# Minibinder changes against the 2-halobenzoate 1,2-dioxygenase small subunit

The target is the small subunit of 2-halobenzoate 1,2-dioxygenase from Alphaproteobacteria.

Target sequence: MTPTKEELIQFVLHECRLLDDCEYEQWLDLFLEDGMYWMPLDYQTEEEKLTTSLFYEDKLLLDTRIRRYAGDRTFSQQPKSRCQHLLQTPMVDSVDETKNEYKLYTPFQYVEYRLGETQTFSGWMRHTLSILDNKLKIKQKRIDLINSDAAHRSIQLFI

Starting minibinder: GSLKIFAIKLKNLKELKKFIEKLEKSGLEIIRVYIQAGQLFDDFPDVAPGYGDPYVVVRAVDKKDPNEQYVYLVTIEGLLEIEKEIFELLRKLR

Predicted complex (target, then binder):
Amino acid sequence: MTPTKEELIQFVLHECRLLDDCEYEQWLDLFLEDGMYWMPLDYQTEEEKLTTSLFYEDKLLLDTRIRRYAGDRTFSQQPKSRCQHLLQTPMVDSVDETKNEYKLYTPFQYVEYRLGETQTFSGWMRHTLSILDNKLKIKQKRIDLINSDAAHRSIQLFI
Amino acid sequence: GSLKIFAIKLKNLKELKKFIEKLEKSGLEIIRVYIQAGQLFDDFPDVAPGYGDPYVVVRAVDKKDPNEQYVYLVTIEGLLEIEKEIFELLRKLR
């Protein structure tokens, strides 16, 4: 099965919509078992493993963050954080059927409302998708922040 | 899979090397070591909780039960000053 350009674009839009709707288990299911969520400090890096990252997490670590955030006891703090992704239309950068890799590039703004305050991040999302069992899955979601090496407030949710 | 997470404070690179060797001798296989600077899980206040404070992530799996996975979140004093030496260590891990 070869995904169409429209299917690739709609996948990225859907992935971010799940995050905006706080559907974290459905969101996590979009990742391959060895899929990665990567936010490097150096937004221009070509080196994945021998570089420091804001986040470099696999599905198990992402699940842990989701469970800890959602695992608030009855005494857990309110209010829950909210987010919004504003995306430019995702662009298909490459299609490599031999490697089972489909790459998309998406400029974005991300807004996170946490503890009464709003924080905005801007940058570029780079999705590497693969087909598994006739479904698109995330092999890597890379997020390059314009100010990745600046001091930020923490990011509690997912960009 | 099952994931257990530990927060550990070490003084320097030599202690990190010894710690990794101890894990391997205890029956764990190291599958990945890398440096992360994003916020730790919120409920680990004794480990560099600030955003942008780097820490080493050591991922390991039980050799006898691959479904048992471990994460060690390691803070090291002066980690940024020894970042290159840590990367040299990581390059040699298999």

All structures and binding outcomes here are computed predictions, not laboratory measurements.

## I35F

The I35F candidate is predicted to bind far less avidly than the parent sequence. Binder Ile35, on the second strand, packs against target Thr52 and shares a backbone hydrogen bond with target Ser53. With phenylalanine here, the binder has no reliable modelled placement on the target. The rigid ring may be too bulky to fit where the two backbones meet.

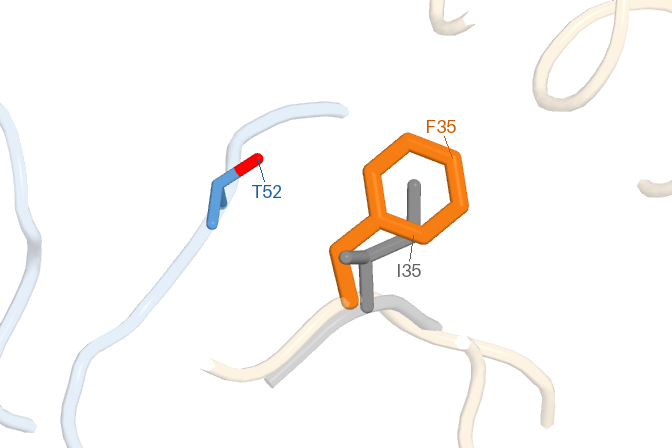
Binder change I35F beside target Thr52, with the old side chain in gray, the new one in orange and the target in blue. These views use one predicted model apiece and draw its polar contacts as dashes; the description keeps to bonds found in a majority of the models.

## E83D

With E83D, the binder is expected to bind less readily. Glu83, on the binder's second helix, hydrogen bonds to target Thr52, whereas Asp83 makes no lasting contact. Aspartate keeps the charge but is one methylene shorter, so the loss probably comes down to reach.

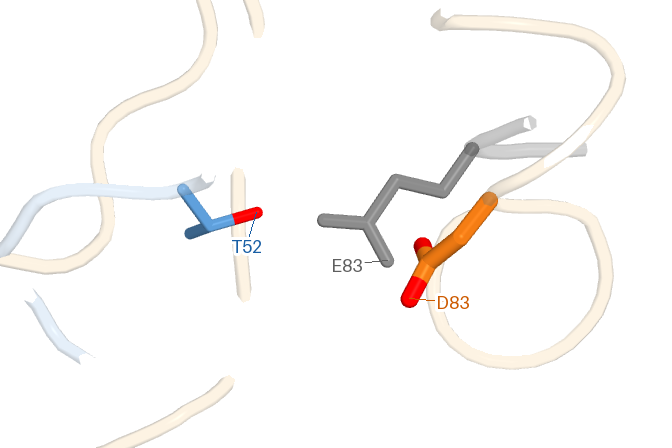
Binder change E83D, shown with target Thr52.

## F44M

Bearing F44M, the binder binds with roughly unchanged predicted strength. Phe44, in a binder loop, lies against target Arg68, which methionine only grazes. Elsewhere, binder Asp42 gains a hydrogen bond to target Gln156, and binder Tyr51 leaves target Leu54. Either the ring contributes little or these shifts offset its loss.

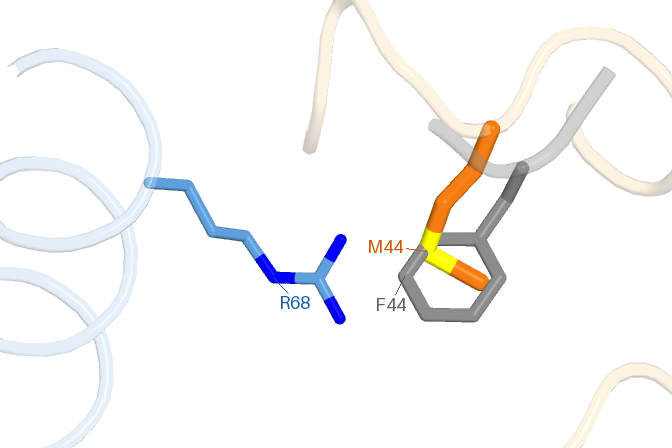
Binder change F44M, shown with target Arg68.

## A37P

If the binder carries A37P, it is predicted to bind much less strongly. Ala37, just past the binder's second strand, forms a backbone hydrogen bond with target Ser53 and rests on target Leu54. The proline candidate finds no dependable docking arrangement. Proline adds bulk, restricts the backbone and lacks an amide hydrogen, any of which could disrupt such a close pairing.

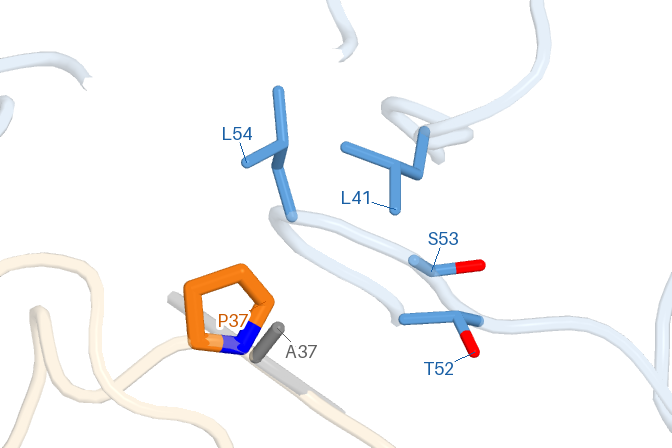
Binder change A37P among target Leu41, Thr52, Ser53 and Leu54.

## L3Y

Introducing L3Y gives no real shift in predicted binding. On the binder's first strand, leucine and tyrosine both pack against target Leu60. Binder Gln39 and Arg59 pick up packing on target Arg65 and Leu60, respectively, while binder Gln36 and Ala37 lose target Leu54 and binder Phe41 loses target Arg65. The position appears to accept either an aliphatic or an aromatic surface.

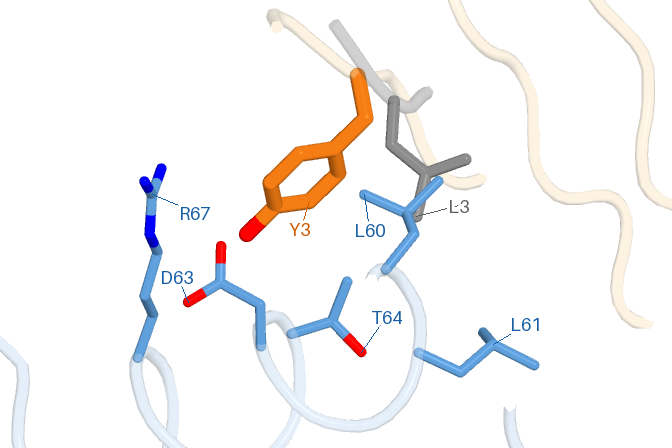
Binder change L3Y near target Leu60, Leu61, Asp63, Thr64 and Arg67.

## Q39N

The predicted verdict on Q39N is an impaired binder. Binder loop residue Gln39 hydrogen bonds through its backbone to target Arg65, but Asn39 holds no stable contact. Binder Phe41 also comes away from target Thr64, Arg65 and Arg68, although binder Leu3 and Leu40 gain packing on target Leu61 and Arg65, respectively. Since the lost bond belongs to the backbone, the shorter amide may act indirectly, by reshaping the loop.

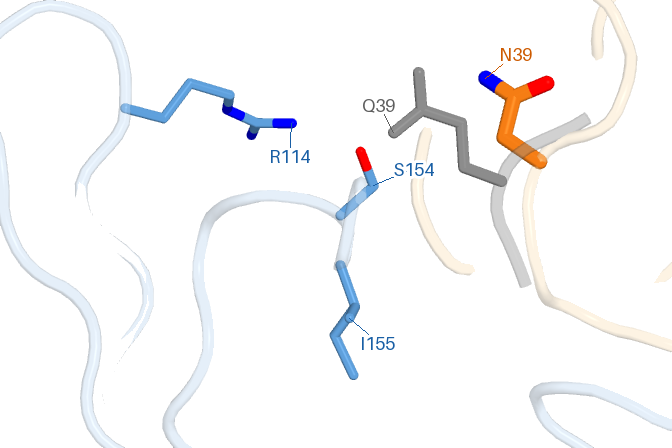
Binder change Q39N near target Arg114, Ser154 and Ile155.

## V71I

The V71I candidate is predicted to bind less avidly than the parent sequence. Val71, on the binder's fourth strand, only brushes target Leu61, and isoleucine packs against it. Binder Leu40 also gains target Arg65, while binder Tyr51 loses target Leu54. These contacts do not clearly explain the decline, but they show that closer hydrophobic packing need not improve a prediction.

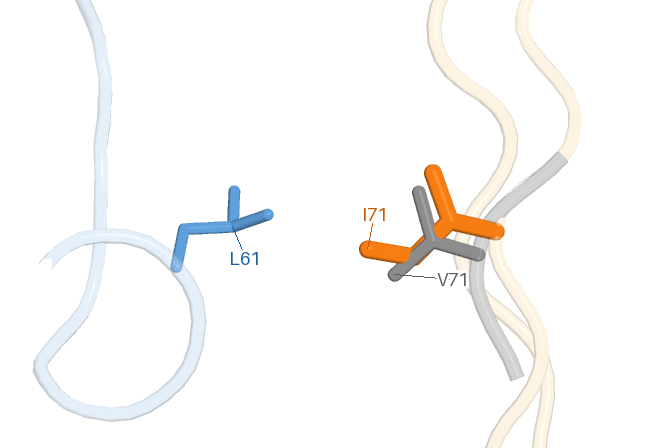
Binder change V71I, shown with target Leu61.

## Q69H

With Q69H, the binder is expected to bind more readily. Gln69, on the binder's fourth strand, packs against target Leu60, and histidine does the same. Binder Leu3 now reaches target Leu61, while binder Ala37 loses its packing on target Leu54. The flat imidazole ring may offer leucine a better surface than a flexible amide does. Q69H is carried forward into the parent sequence.

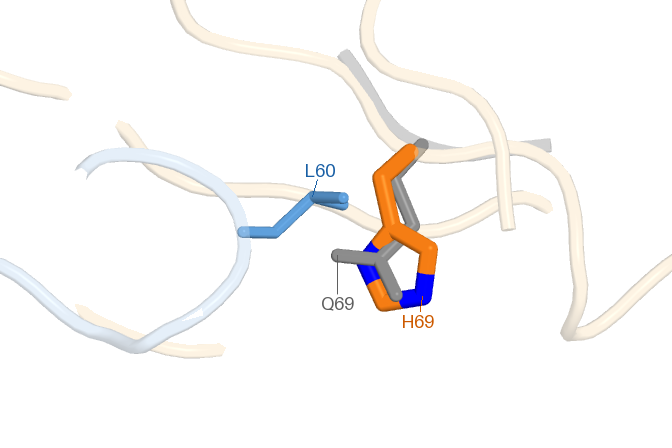
Binder change Q69H, shown with target Leu60.

## F41M

Bearing F41M, the binder keeps about the same predicted strength. Binder loop residue Phe41 spreads across target Leu61, Thr64, Arg65 and Arg68, whereas methionine just skims Arg65. Binder Gln39 also loses its backbone bond to target Arg65 and its packing on target Ser154, while binder Arg32 gains packing on target Tyr56. The ring seems less important than its broad footprint suggests, so its lost contacts may not explain the Q39N result either.

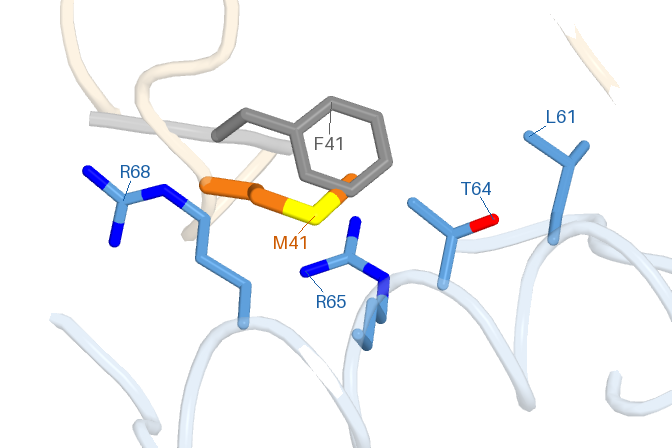
Binder change F41M beside target Leu61, Thr64, Arg65 and Arg68.

## I35E and L40Q

If the binder takes both I35E and L40Q, it is predicted to bind far less strongly. Binder Glu35 keeps the backbone bond to target Ser53 but trades packing on target Thr52 for a hydrogen bond. In the binder loop, Leu40 has only a glancing contact with target Arg65, while Gln40 hydrogen bonds to the backbone of target Ile155. Binder Gln39 loses its bond to target Arg65, and binder Phe41 lifts off target Thr64 and Arg65.

The new hydrogen bonds may not repay the cost of taking polar groups out of water, though neither change can be blamed individually.

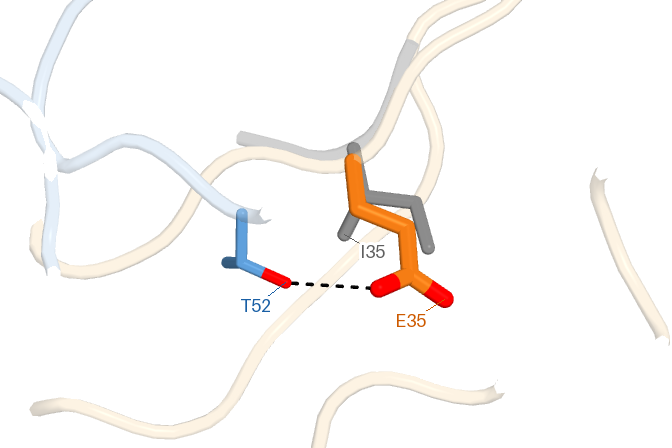
Binder change I35E, shown with target Thr52.

## I31L and I35V

Introducing I31L and I35V together gives an improvement in predicted binding. Both lie on the binder's second strand. Position 31 has no persistent target contact as either isoleucine or leucine. Val35, like isoleucine, packs on target Thr52 and keeps the backbone bond to target Ser53.

A compact, β-branched residue may suit this spot, which would fit the phenylalanine and glutamate results. However, Leu31 could be helping through the binder's own fold, so the credit belongs to the pair. Both changes enter the parent sequence.

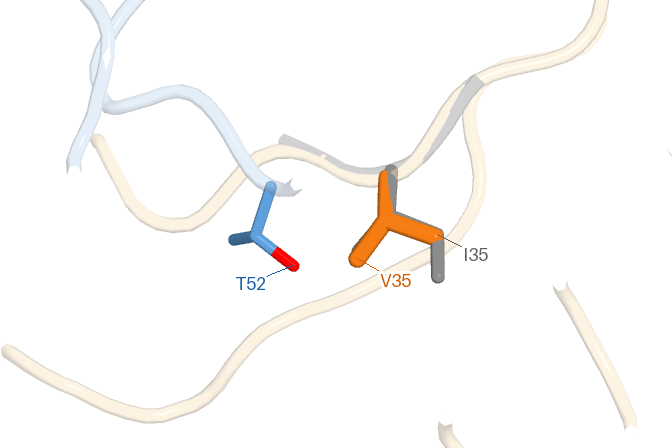
Binder change I35V, shown with target Thr52.

## Y34T

The predicted verdict on Y34T is an improved binder. Tyr34, on the binder's second strand, packs against target Tyr56 and hydrogen bonds to its backbone. Threonine keeps only the packing, and binder Gln36 shifts its own packing from target Leu54 to Tyr56. The smaller, strand-favoring residue may let its neighbors settle closer, outweighing the lost bond. Y34T joins the parent sequence.

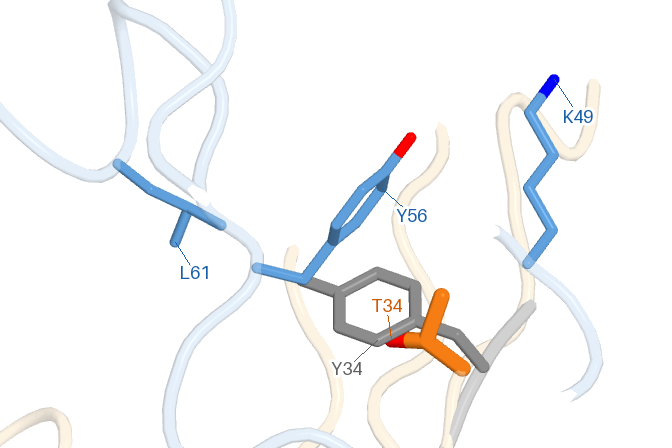
Binder change Y34T near target Lys49, Tyr56 and Leu61.

## G1S and F87R

The candidate with G1S and F87R is predicted to bind less avidly than the parent sequence. At the start of the binder's first strand, serine packs on target Leu60, which glycine hardly reaches. On the binder's second helix, Phe87 covers target Leu50, Thr51 and Thr52, while arginine instead hydrogen bonds to the Leu50 backbone. Binder Gln36 also loses target Phe55. Removing the aromatic cover from this target loop is a plausible cause, but the changes are not tested separately.

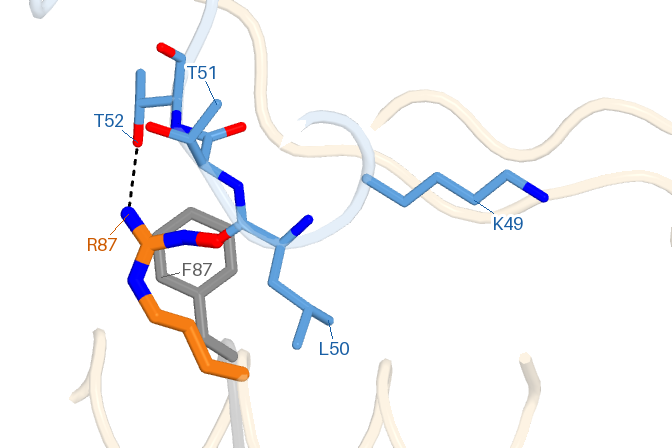
Binder change F87R beside target Lys49, Leu50, Thr51 and Thr52.

## L90Y

With L90Y, the binder is expected to bind much less readily. Leu90, on the binder's second helix, lightly touches target Leu50, and tyrosine keeps no regular target contact. Binder Arg94 gains packing on target Lys49, but binder Gln36 and Leu40 lose target Phe55, and binder Arg59 loses target Leu61. So large an effect from a marginal contact suggests that the ring disturbs how the helix sits within the binder.

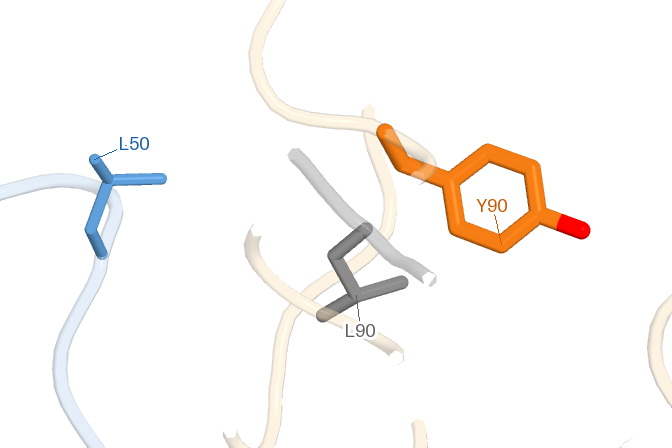
Binder change L90Y, shown with target Leu50.

## A37V

Bearing A37V, the binder has far lower predicted binding strength. Valine keeps this binder loop position's backbone bond to target Ser53 and adds packing on target Thr52, but the binder moves on the target. Binder Gln36 loses target Phe55 and its bond to the Tyr56 backbone, packing on Ser53 instead, and binder Ile5 leaves target Arg68. New links from binder Asp42 to target Ser154 and from binder Asp43 to target Arg65 do not compensate. Together with A37P, this suggests there is little room for anything larger than alanine.

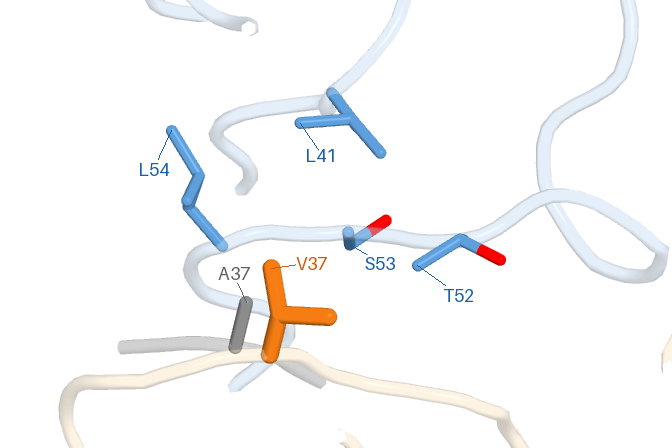
Binder change A37V among target Leu41, Thr52, Ser53 and Leu54.

## D42N

If the binder carries D42N, it is predicted to bind less strongly. Binder loop residue Asp42 forms a salt bridge with target Arg114 and a hydrogen bond with target Gln156. Asparagine loses both and merely brushes target Arg114, Ser154 and Ile155. Binder Gln36 and Arg59 also lose target Phe55 and Leu61, respectively. The two side chains are nearly the same size, so the negative charge is probably what matters.

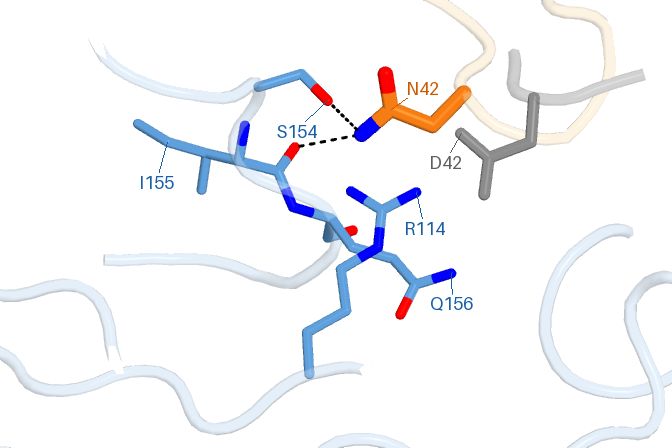
Binder change D42N beside target Arg114, Ser154, Ile155 and Gln156.

## The resulting design

The best design combines I31L, Y34T, I35V and Q69H. It is predicted to bind far better than the starting minibinder, and its interface is modelled with confidence.

Final sequence: GSLKIFAIKLKNLKELKKFIEKLEKSGLEILRVTVQAGQLFDDFPDVAPGYGDPYVVVRAVDKKDPNEHYVYLVTIEGLLEIEKEIFELLRKLR

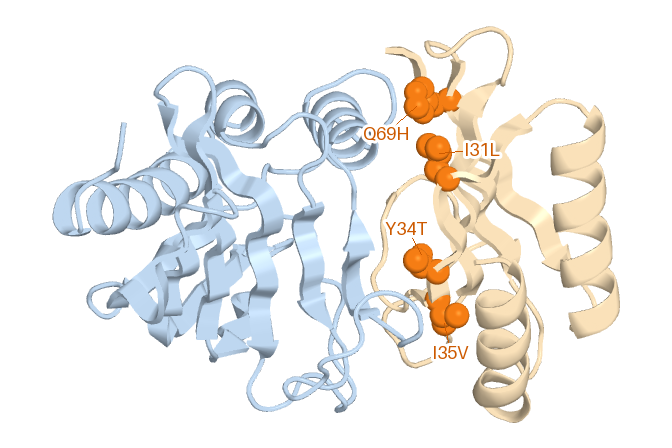
The whole final complex, with the target in pale blue, the binder in pale orange and the side chains that differ from the start as orange spheres.

## What the target wants from a binder

The predictions favor close backbone pairing, with binder Val35 and Ala37 bonded to target Ser53, Gly38 to Leu54, and Gln36 reaching the Tyr56 backbone. Compact side chains suit this stretch: threonine at 34, valine at 35 (tested only alongside Leu31) and alanine at 37. Phenylalanine at 35 and proline or valine at 37 are best avoided.

Around this core, the predictions favor binder His69 against target Leu60, the long acidic side chain of Glu83 at target Thr52, and the charge of Asp42 at target Arg114. Binder Phe87 over target Leu50 to Thr52 also looks worth keeping, though that evidence comes from a paired change. Salt bridges from binder Arg32 and Arg59 to target Asp58, and from binder Asp43 to target Arg68, are present but untested.

Binder position 3 tolerates tyrosine, and positions 41 and 44 each tolerate methionine. The predictions disfavor shortening binder Gln39 or Glu83, enlarging Val71 or Leu90, and making positions 35 and 40 polar together.